Substitutions in an antibody Fv against a fungal protein phosphatase 5

The target was a sequence from serine/threonine-protein phosphatase 5 of Fungi incertae sedis: MSSSNETRTSIEIAEEIKKQANTLFAEKKYLKAIEEYTKAIELNPNVPAYYTNRAQCYILTEGYGAAIM

The starting Fv, with VH and VL each numbered sequentially, was: VH: EVQLVESGGGLIQPGGSLRLSCAASGLTLRYYPMSWVRQAPGKGLEWVSVIFDNGNTYYADSVKGRFTISRDNSKNTLYLQMNSLRAEDTAVYYCARDDAFRPSWGQGTLVTVSS VL: DIQMTQSPSSLSASVGDRVTITCQASQDIGTRLNWYQQKPGKAPKLLIYDASSLETGVPSRFSGSGSGTDFTFTISSLQPEDIATYYCQQLKYLPLTFGQGTRLEIK

Co-folded model of the target and the binder:
């Protein structure tokens, strides 16, 4: 019972964080968006969209010569 | 709170091998770019290698072909396998975890390559 | 490879002075530049990221500015605990190169 509620809470929190990251992305705050997408990944690591959204941020920041891709 | 602790440094003869470890606590390594950076005694900082969370690796030319960066996600640990060591590899080796170009650093481990 | 040139290589200043260190990249790196402080026997500590953003917990007397190839790091009022070597690092291209460092001493 309690572990089921905790699991649902982590999934819900991850989706809230992803929505915050999407807002940061729309504002072109790509470094902050990367931080938020990574937090969402830590809470719920099996959502492909979290990784693809973060990858887009890395591309747009042009860091590491885009080698992250 | 991120804590990164390097170990495995020591004195080794030229041509020898060492494996450095970087143990992380307080969060996972798996979802972050991880780097090794070194500093020769009395000298500046030199980036050595990076591993990304997709598994891709890159190396400085000075170590390419001799050093291998790797990660064991089950142990939350980063490694640097150093082969064919040379005197110029003598340095303090730091691991660094990057989060959107804001790295956190470990304390370093000393590698001395000398006969 | 991107060459990062810091100026000066060393300097000596009095408590309360404004200190300026510059870093020049051999090609355009946008704002992908960090500034670090390193005290003897210690790991580098991040002070400024992405050219001008202050890291959490870093005193406001530290600041950074610039974009492209020319970057400036400033200590507005030097304190005794600021004795250290300072490094810039570019993060746009692999290998992630550092400046040669600036040793700061207090008179």
């Amino acid at each position: 019972m309690s572990s089921s509620n905790e699991t649902r809470t982590s999934i819900e929190i991850a989706e809230e964080i992803k929505k915050q990251a999407n807002t940061l992305f729309a504002e072109k705050k790509y470094l902050k968006a990367i931080e938020e997408y990574t937090k969402a990944i830590e809470l719920n690591p099996n959502v492909p969209a979290y990784y693809t959204n973060r990858a887009q941020c890395y591309i747009l920041t042009e860091g590491y010569g885009a080698a992250i891709m | 709170e991120v804590q990164l602790v390097e170990s495995g440094g020591g004195l080794i003869q030229p041509g020898g091998s060492l494996r450095l470890s970087c143990a992380a606590s307080g969060l996972t390594l798996r979802y972050y770019p991880m780097s090794w950076v070194r500093q020769a005694p009395g000298k500046g900082l030199e980036w050595v290698s990076v591993i990304f969370d997709n598994g891709n690796t890159y190396y400085a030319d000075s170590v390419k072909g001799r050093f291998t960066i790797s990660r064991d996600n089950s142990k939350n640990t980063l490694y640097l396998q150093m082969n064919s060591l040379r005197a110029e590899d003598t340095a303090v080796y730091y691991c660094a975890r990057d989060d959107a170009f804001r790295p956190s650093w470990g304390q370093g481990t000393l590698v001395t390559v000398s006969s | 490879d991107i060459q990062m040139t810091q100026s000066p290589s060393s300097l000596s200043a009095s408590v309360g002075d404004r200190v300026t260190i510059t870093c020049q990249a051999s090609q355009d790196i946008g704002t992908r530049l960090n500034w670090y402080q390193q005290k003897p026997g210690k790991a580098p500590k991040l002070l400024i990221y992405d050219a001008s953003s202050l890291e959490t917990g870093v005193p406001s007397r530290f600041s950074g500015s610039g974009s492209g190839t020319d970057f400036t790091f400033t200590i507005s009022s030097l304190q005794p605990e600021d004795i250290a070597t300072y490094y810039c690092q570019q993060l746009k291209y692999l290998p992630l190169t550092f400046g040669q460092g600036t040793r700061l001493e207090i008179k």

None of these binders was made or assayed; all structures and binding effects are computed predictions.

The first mutant carried VL Y93P, at a CDR-L3 tyrosine that only grazed target Y64 and G65. For binding, the substitution was predicted to be beneficial. Proline touched those residues just as lightly, but VH F101 gained packing against target T61, and VL Y49 against target L31. Its rigid ring may have steadied the loop, whose neighbouring residues formed backbone hydrogen bonds with the target. This mutant became the working design.

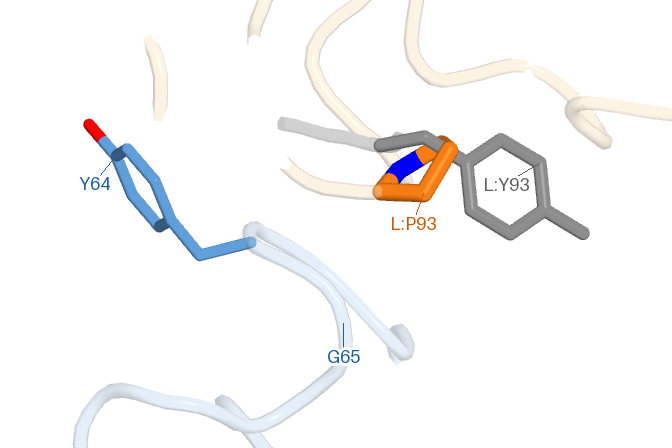
VL Y93P beside target Y64 and G65, with the old side chain in gray, the new one in orange and target residues in blue. Here and below, any dashes link polar atoms that lie close in one sampled model; only those that persist from model to model count as bonds in the text.

VL D50I replaced a CDR-L2 aspartate that rested against target L31. According to the prediction, this variant bound far worse than the working design, and it was set aside. Isoleucine still lay against that leucine, a seemingly natural hydrophobic pairing, so the contacts did not explain the loss.

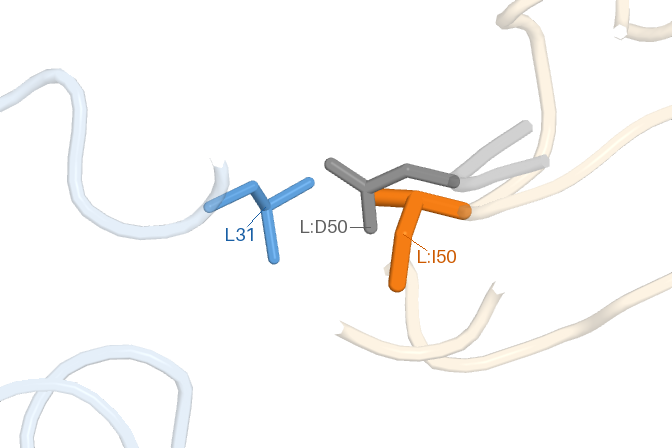
VL D50I beside target L31.

VH A100P altered a CDR-H3 alanine nestled against the target's helical residues L31, I34 and E35. The binder carrying it fell far short of the working design in predicted binding, so alanine stayed. The mutant could not be placed reliably on the target. Proline may have crowded a snug site or forced an unsuitable bend on the loop.

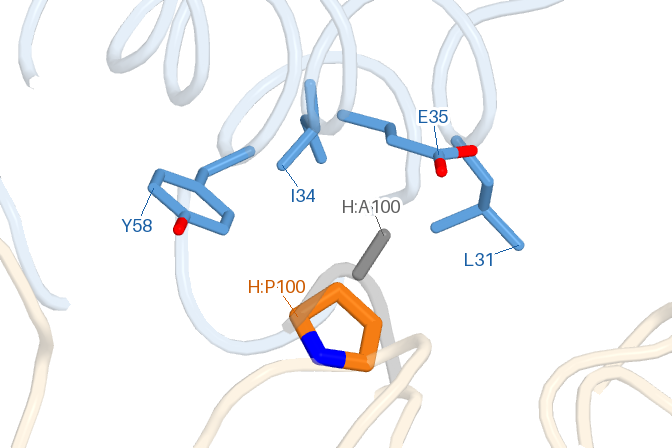
VH A100P with target L31, I34, E35 and Y58.

VL L94G removed a CDR-L3 side chain that packed against target Y64. Introduced into the working design, it produced a large loss in predicted binding and was dropped. Glycine made no lasting contact, and the Fv shifted on the target. Among other changes, VH P33 moved from target Y64 to target Y58, VH Y31 left target E42, and VH F52 left target A67. Leucine had probably helped to fix the binder's orientation around the tyrosine ring.

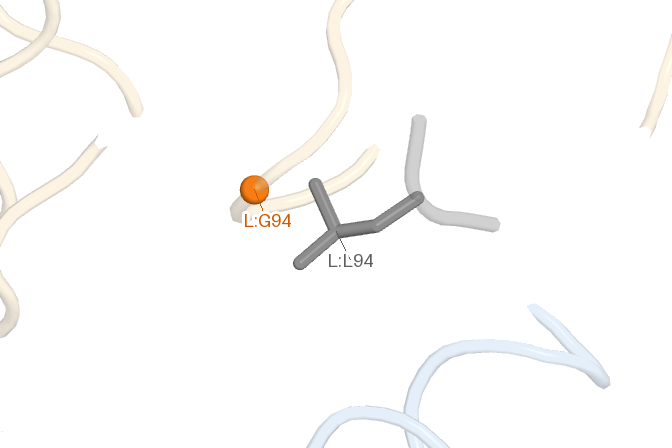
VL L94G, with the earlier binder laid onto the new pose and no target residue near enough to draw.

VL D50T put a small polar residue in place of the aspartate lying against target L31. The modelled effect on binding was detrimental, and aspartate was retained. Threonine kept the contact with target L31, although VL Y49 lost its own. Threonine and isoleucine are both uncharged and branched at the beta carbon, so the position may have depended on aspartate's charge or shape.

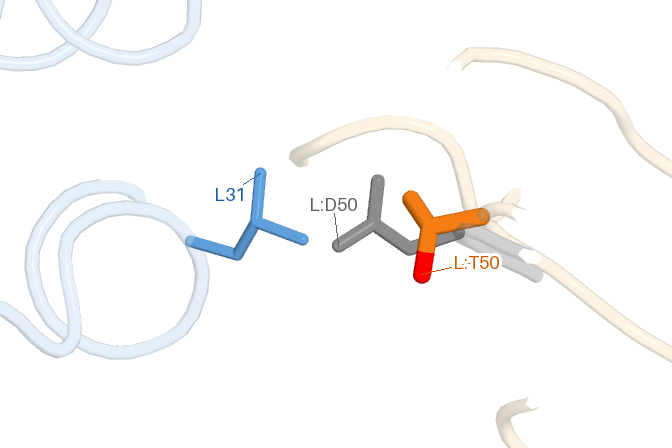
VL D50T beside target L31.

VH R102H changed a CDR-H3 arginine that lay against target E35 and formed a salt bridge with it. The variant was predicted to bind far more weakly than the working design and was discarded. No dependable bound arrangement emerged. Histidine, shorter and mostly uncharged at neutral pH, was probably unable to replace the ion pair.

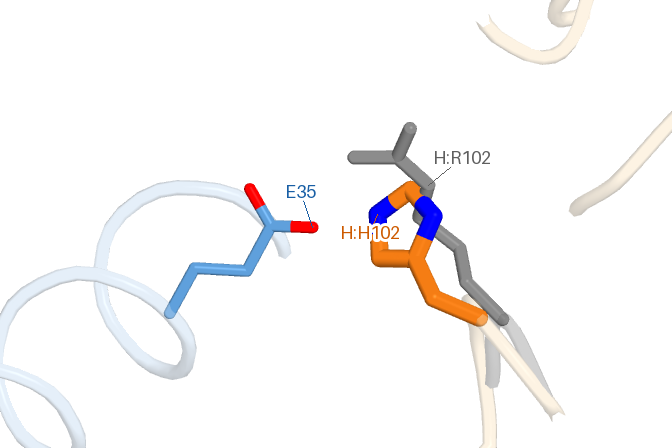
VH R102H near target E35, with the variant laid onto the earlier design's pose.

VH D99I replaced a CDR-H3 aspartate whose negative charge sat close to that of target E35. The resulting binder far outperformed the working design in predicted binding. Isoleucine packed against target E35 and T38, and VH D98 gained a hydrogen bond to target Y58, while VH P33 lost contact with target Y64 and VL Y49 with target L31. The gain probably came from exchanging charge repulsion for packing against the nonpolar parts of two helix side chains. The working design now held VL Y93P + VH D99I.

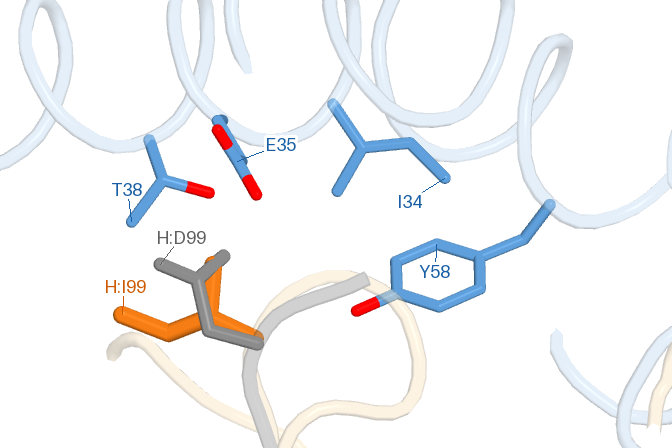
VH D99I with target I34, E35, T38 and Y58.

VH N56D altered a CDR-H2 asparagine that lightly brushed target A67 and M69. Placed in the working design, it caused a large drop in computed binding and was not kept. Aspartate retained only the faint contact with target A67. So small a change hardly explained the result, though an added charge near nonpolar target residues and VH D53 may have been costly.

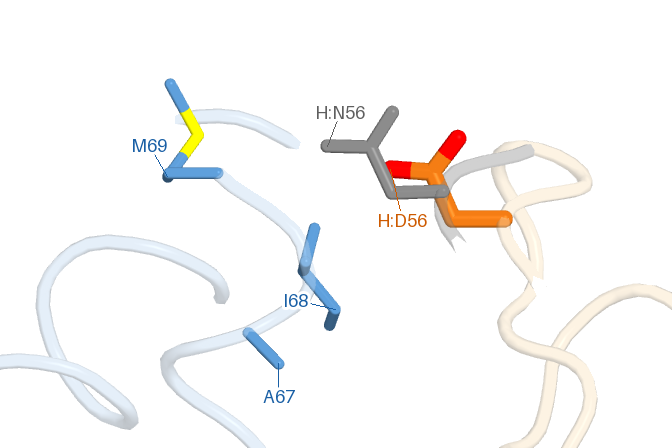
VH N56D with target A67, I68 and M69.

VH A100V enlarged the alanine that now packed against target L31 and I34 and used its backbone to hydrogen-bond with target Y58. For predicted binding, the substitution was strongly detrimental, and alanine again stayed. As with proline, the structure of the complex was uncertain. Both results suggested that there was room here for little more than a methyl group.

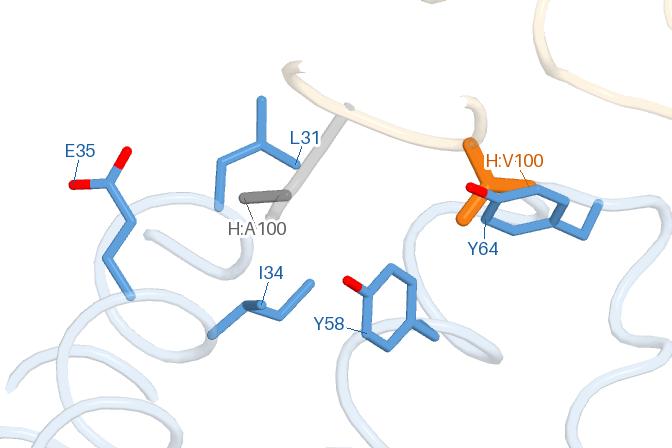
VH A100V laid onto the earlier design's pose, with target L31, I34, E35, Y58 and Y64.

VL L94M exchanged the leucine against target Y64 for methionine. By prediction, this variant bound better than the working design. Methionine packed against the same tyrosine and added no new partner, so the contacts alone gave no explanation; its flexible, unbranched chain may have fitted the ring more closely. The working design became VL Y93P + VH D99I + VL L94M.

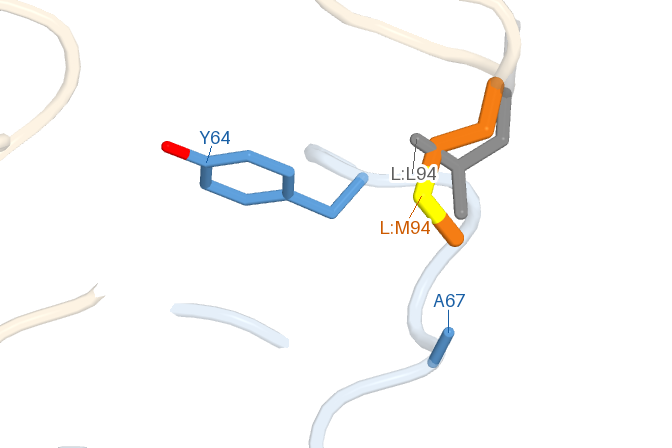
VL L94M with target Y64 and A67.

VH D98N removed the charge from a CDR-H3 aspartate that hydrogen-bonded to target Y64. The binder carrying it underperformed the working design in modelled binding and was set aside. Asparagine lost that bond and merely skimmed target Y58. VH F101 also drew away from target T61 and G63, and the backbone hydrogen bond between VL L91 and target Y64 disappeared. The carboxylate, a stronger acceptor than an amide, probably held that tyrosine in place for its other partners.

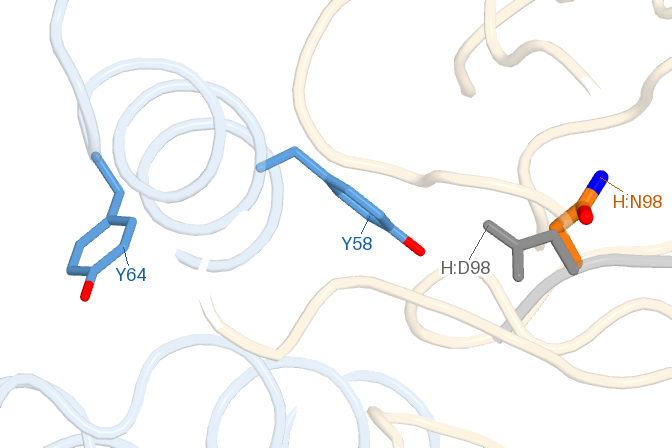
VH D98N with target Y58 and Y64.

VL M94F put an aromatic ring where methionine met target Y64. Introduced into the working design, it produced a loss in predicted binding, so methionine remained. Phenylalanine still contacted the tyrosine, but its broad, stiff ring perhaps fitted less well. Taken with glycine and leucine, this suggested a site that needed hydrophobic bulk in an adaptable shape.

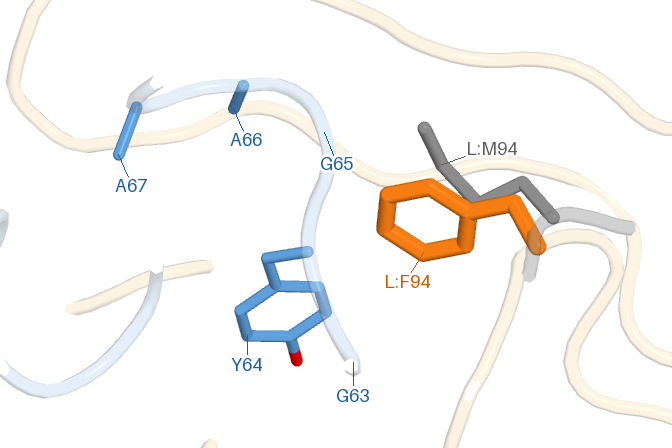
VL M94F with target G63, Y64, G65, A66 and A67.

VL P93N replaced the proline, which at this stage made only glancing contact with target G65. The expected effect on binding was severely detrimental, and proline was kept. Asparagine grazed target Y64 and G65, much as the original tyrosine had. Since none of the three residues engaged the target closely, proline's advantage probably lay in restraining the CDR-L3 backbone.

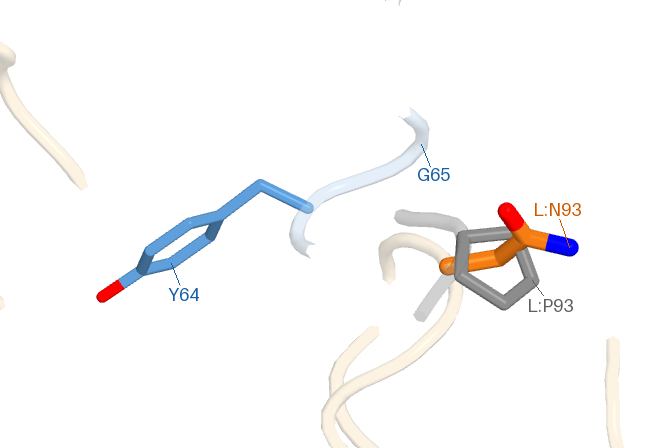
VL P93N with target Y64 and G65.

VH F52R changed a CDR-H2 phenylalanine that leaned on target Y64. According to the prediction, the variant bound worse than the working design, and it was dropped. Arginine found no stable partner. VH P33 gained contact with target Y58, but VH Y58 lost target A67, VH F101 lost target T61, and VL L91 lost its backbone bond to target Y64. A charged group was probably ill suited to this largely nonpolar patch.

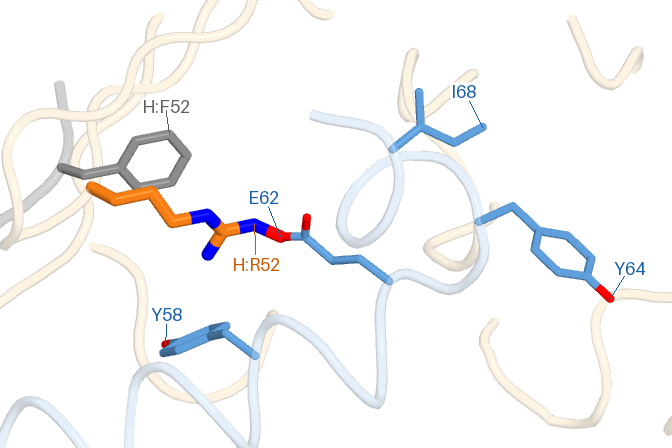
VH F52R with target Y58, E62, Y64 and I68.

VH F52L swapped the same ring beside target Y64 for an aliphatic side chain. This binder roughly matched the working design in predicted binding, and phenylalanine stayed. Leucine reached target Y64, A67 and I68, while VH P33 gained packing against target Y58 and Y64, and VH V50 against target Y64. However, the same three neighbouring contacts vanished as with arginine. The extra hydrophobic packing may have just offset those losses.

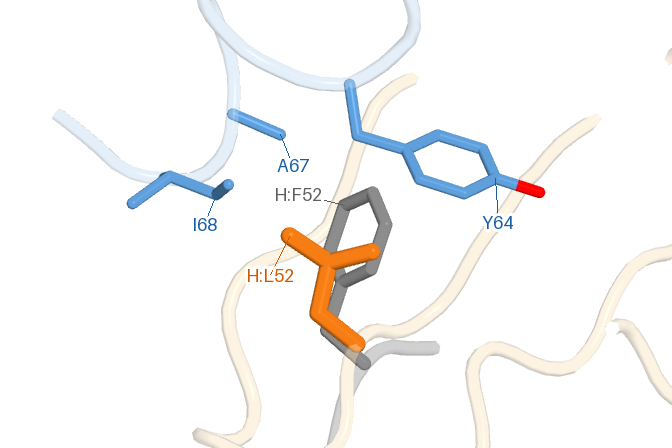
VH F52L with target Y64, A67 and I68.

VH Y32G removed a CDR-H1 tyrosine side chain that covered target T38 and E42 and hydrogen-bonded to the latter. In the working design, it brought a large loss in computed binding and was not adopted. Glycine had no persistent contact, and VH F101 parted from target T61. A new salt bridge from VH R97 to target E42 apparently could not make up for the missing ring and hydroxyl.

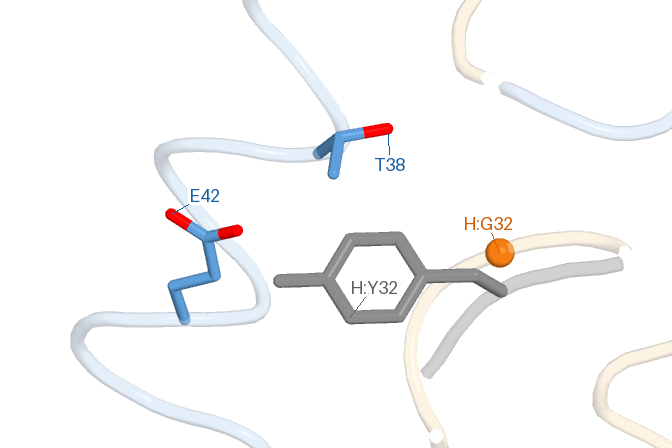
VH Y32G with target T38 and E42.

The best design overall carried VL Y93P + VH D99I + VL L94M. Its interface was modelled with confidence, and it was predicted to bind far better than the starting Fv. Its sequence was: VH: EVQLVESGGGLIQPGGSLRLSCAASGLTLRYYPMSWVRQAPGKGLEWVSVIFDNGNTYYADSVKGRFTISRDNSKNTLYLQMNSLRAEDTAVYYCARDIAFRPSWGQGTLVTVSS VL: DIQMTQSPSSLSASVGDRVTITCQASQDIGTRLNWYQQKPGKAPKLLIYDASSLETGVPSRFSGSGSGTDFTFTISSLQPEDIATYYCQQLKPMPLTFGQGTRLEIK

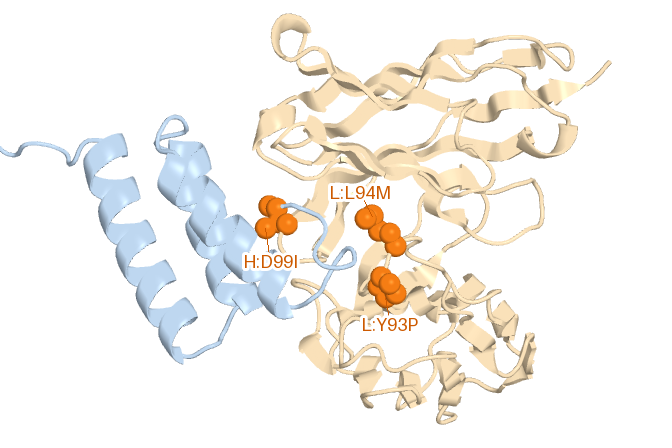
The whole final complex, with the target in pale blue, the binder in pale orange and side chains that differ from the start as orange spheres.

Along the target helix running from L31 to E42, the predictions favoured a small alanine at VH 100, a hydrophobic isoleucine at VH 99, an arginine at VH 102 to pair with target E35, and a tyrosine at VH 32 to meet target T38 and E42. Aspartate was preferred at VL 50, although the reason remained unclear. Packing by VH Y31 and salt bridges from VH D53 to target R54 and from VL K92 to target E62 were also present, but no mutant probed them.

Around target Y64, the predictions favoured a hydrogen-bonding aspartate at VH 98, a flexible methionine at VL 94, and a nonpolar phenylalanine or leucine at VH 52, with proline at VL 93 probably bracing the loop. They disfavoured negative charge at VH 99 or VH 56, arginine at VH 52, extra bulk at VH 100, uncharged beta-branched residues at VL 50, phenylalanine at VL 94, and glycine in place of the packing side chains at VL 94 or VH 32.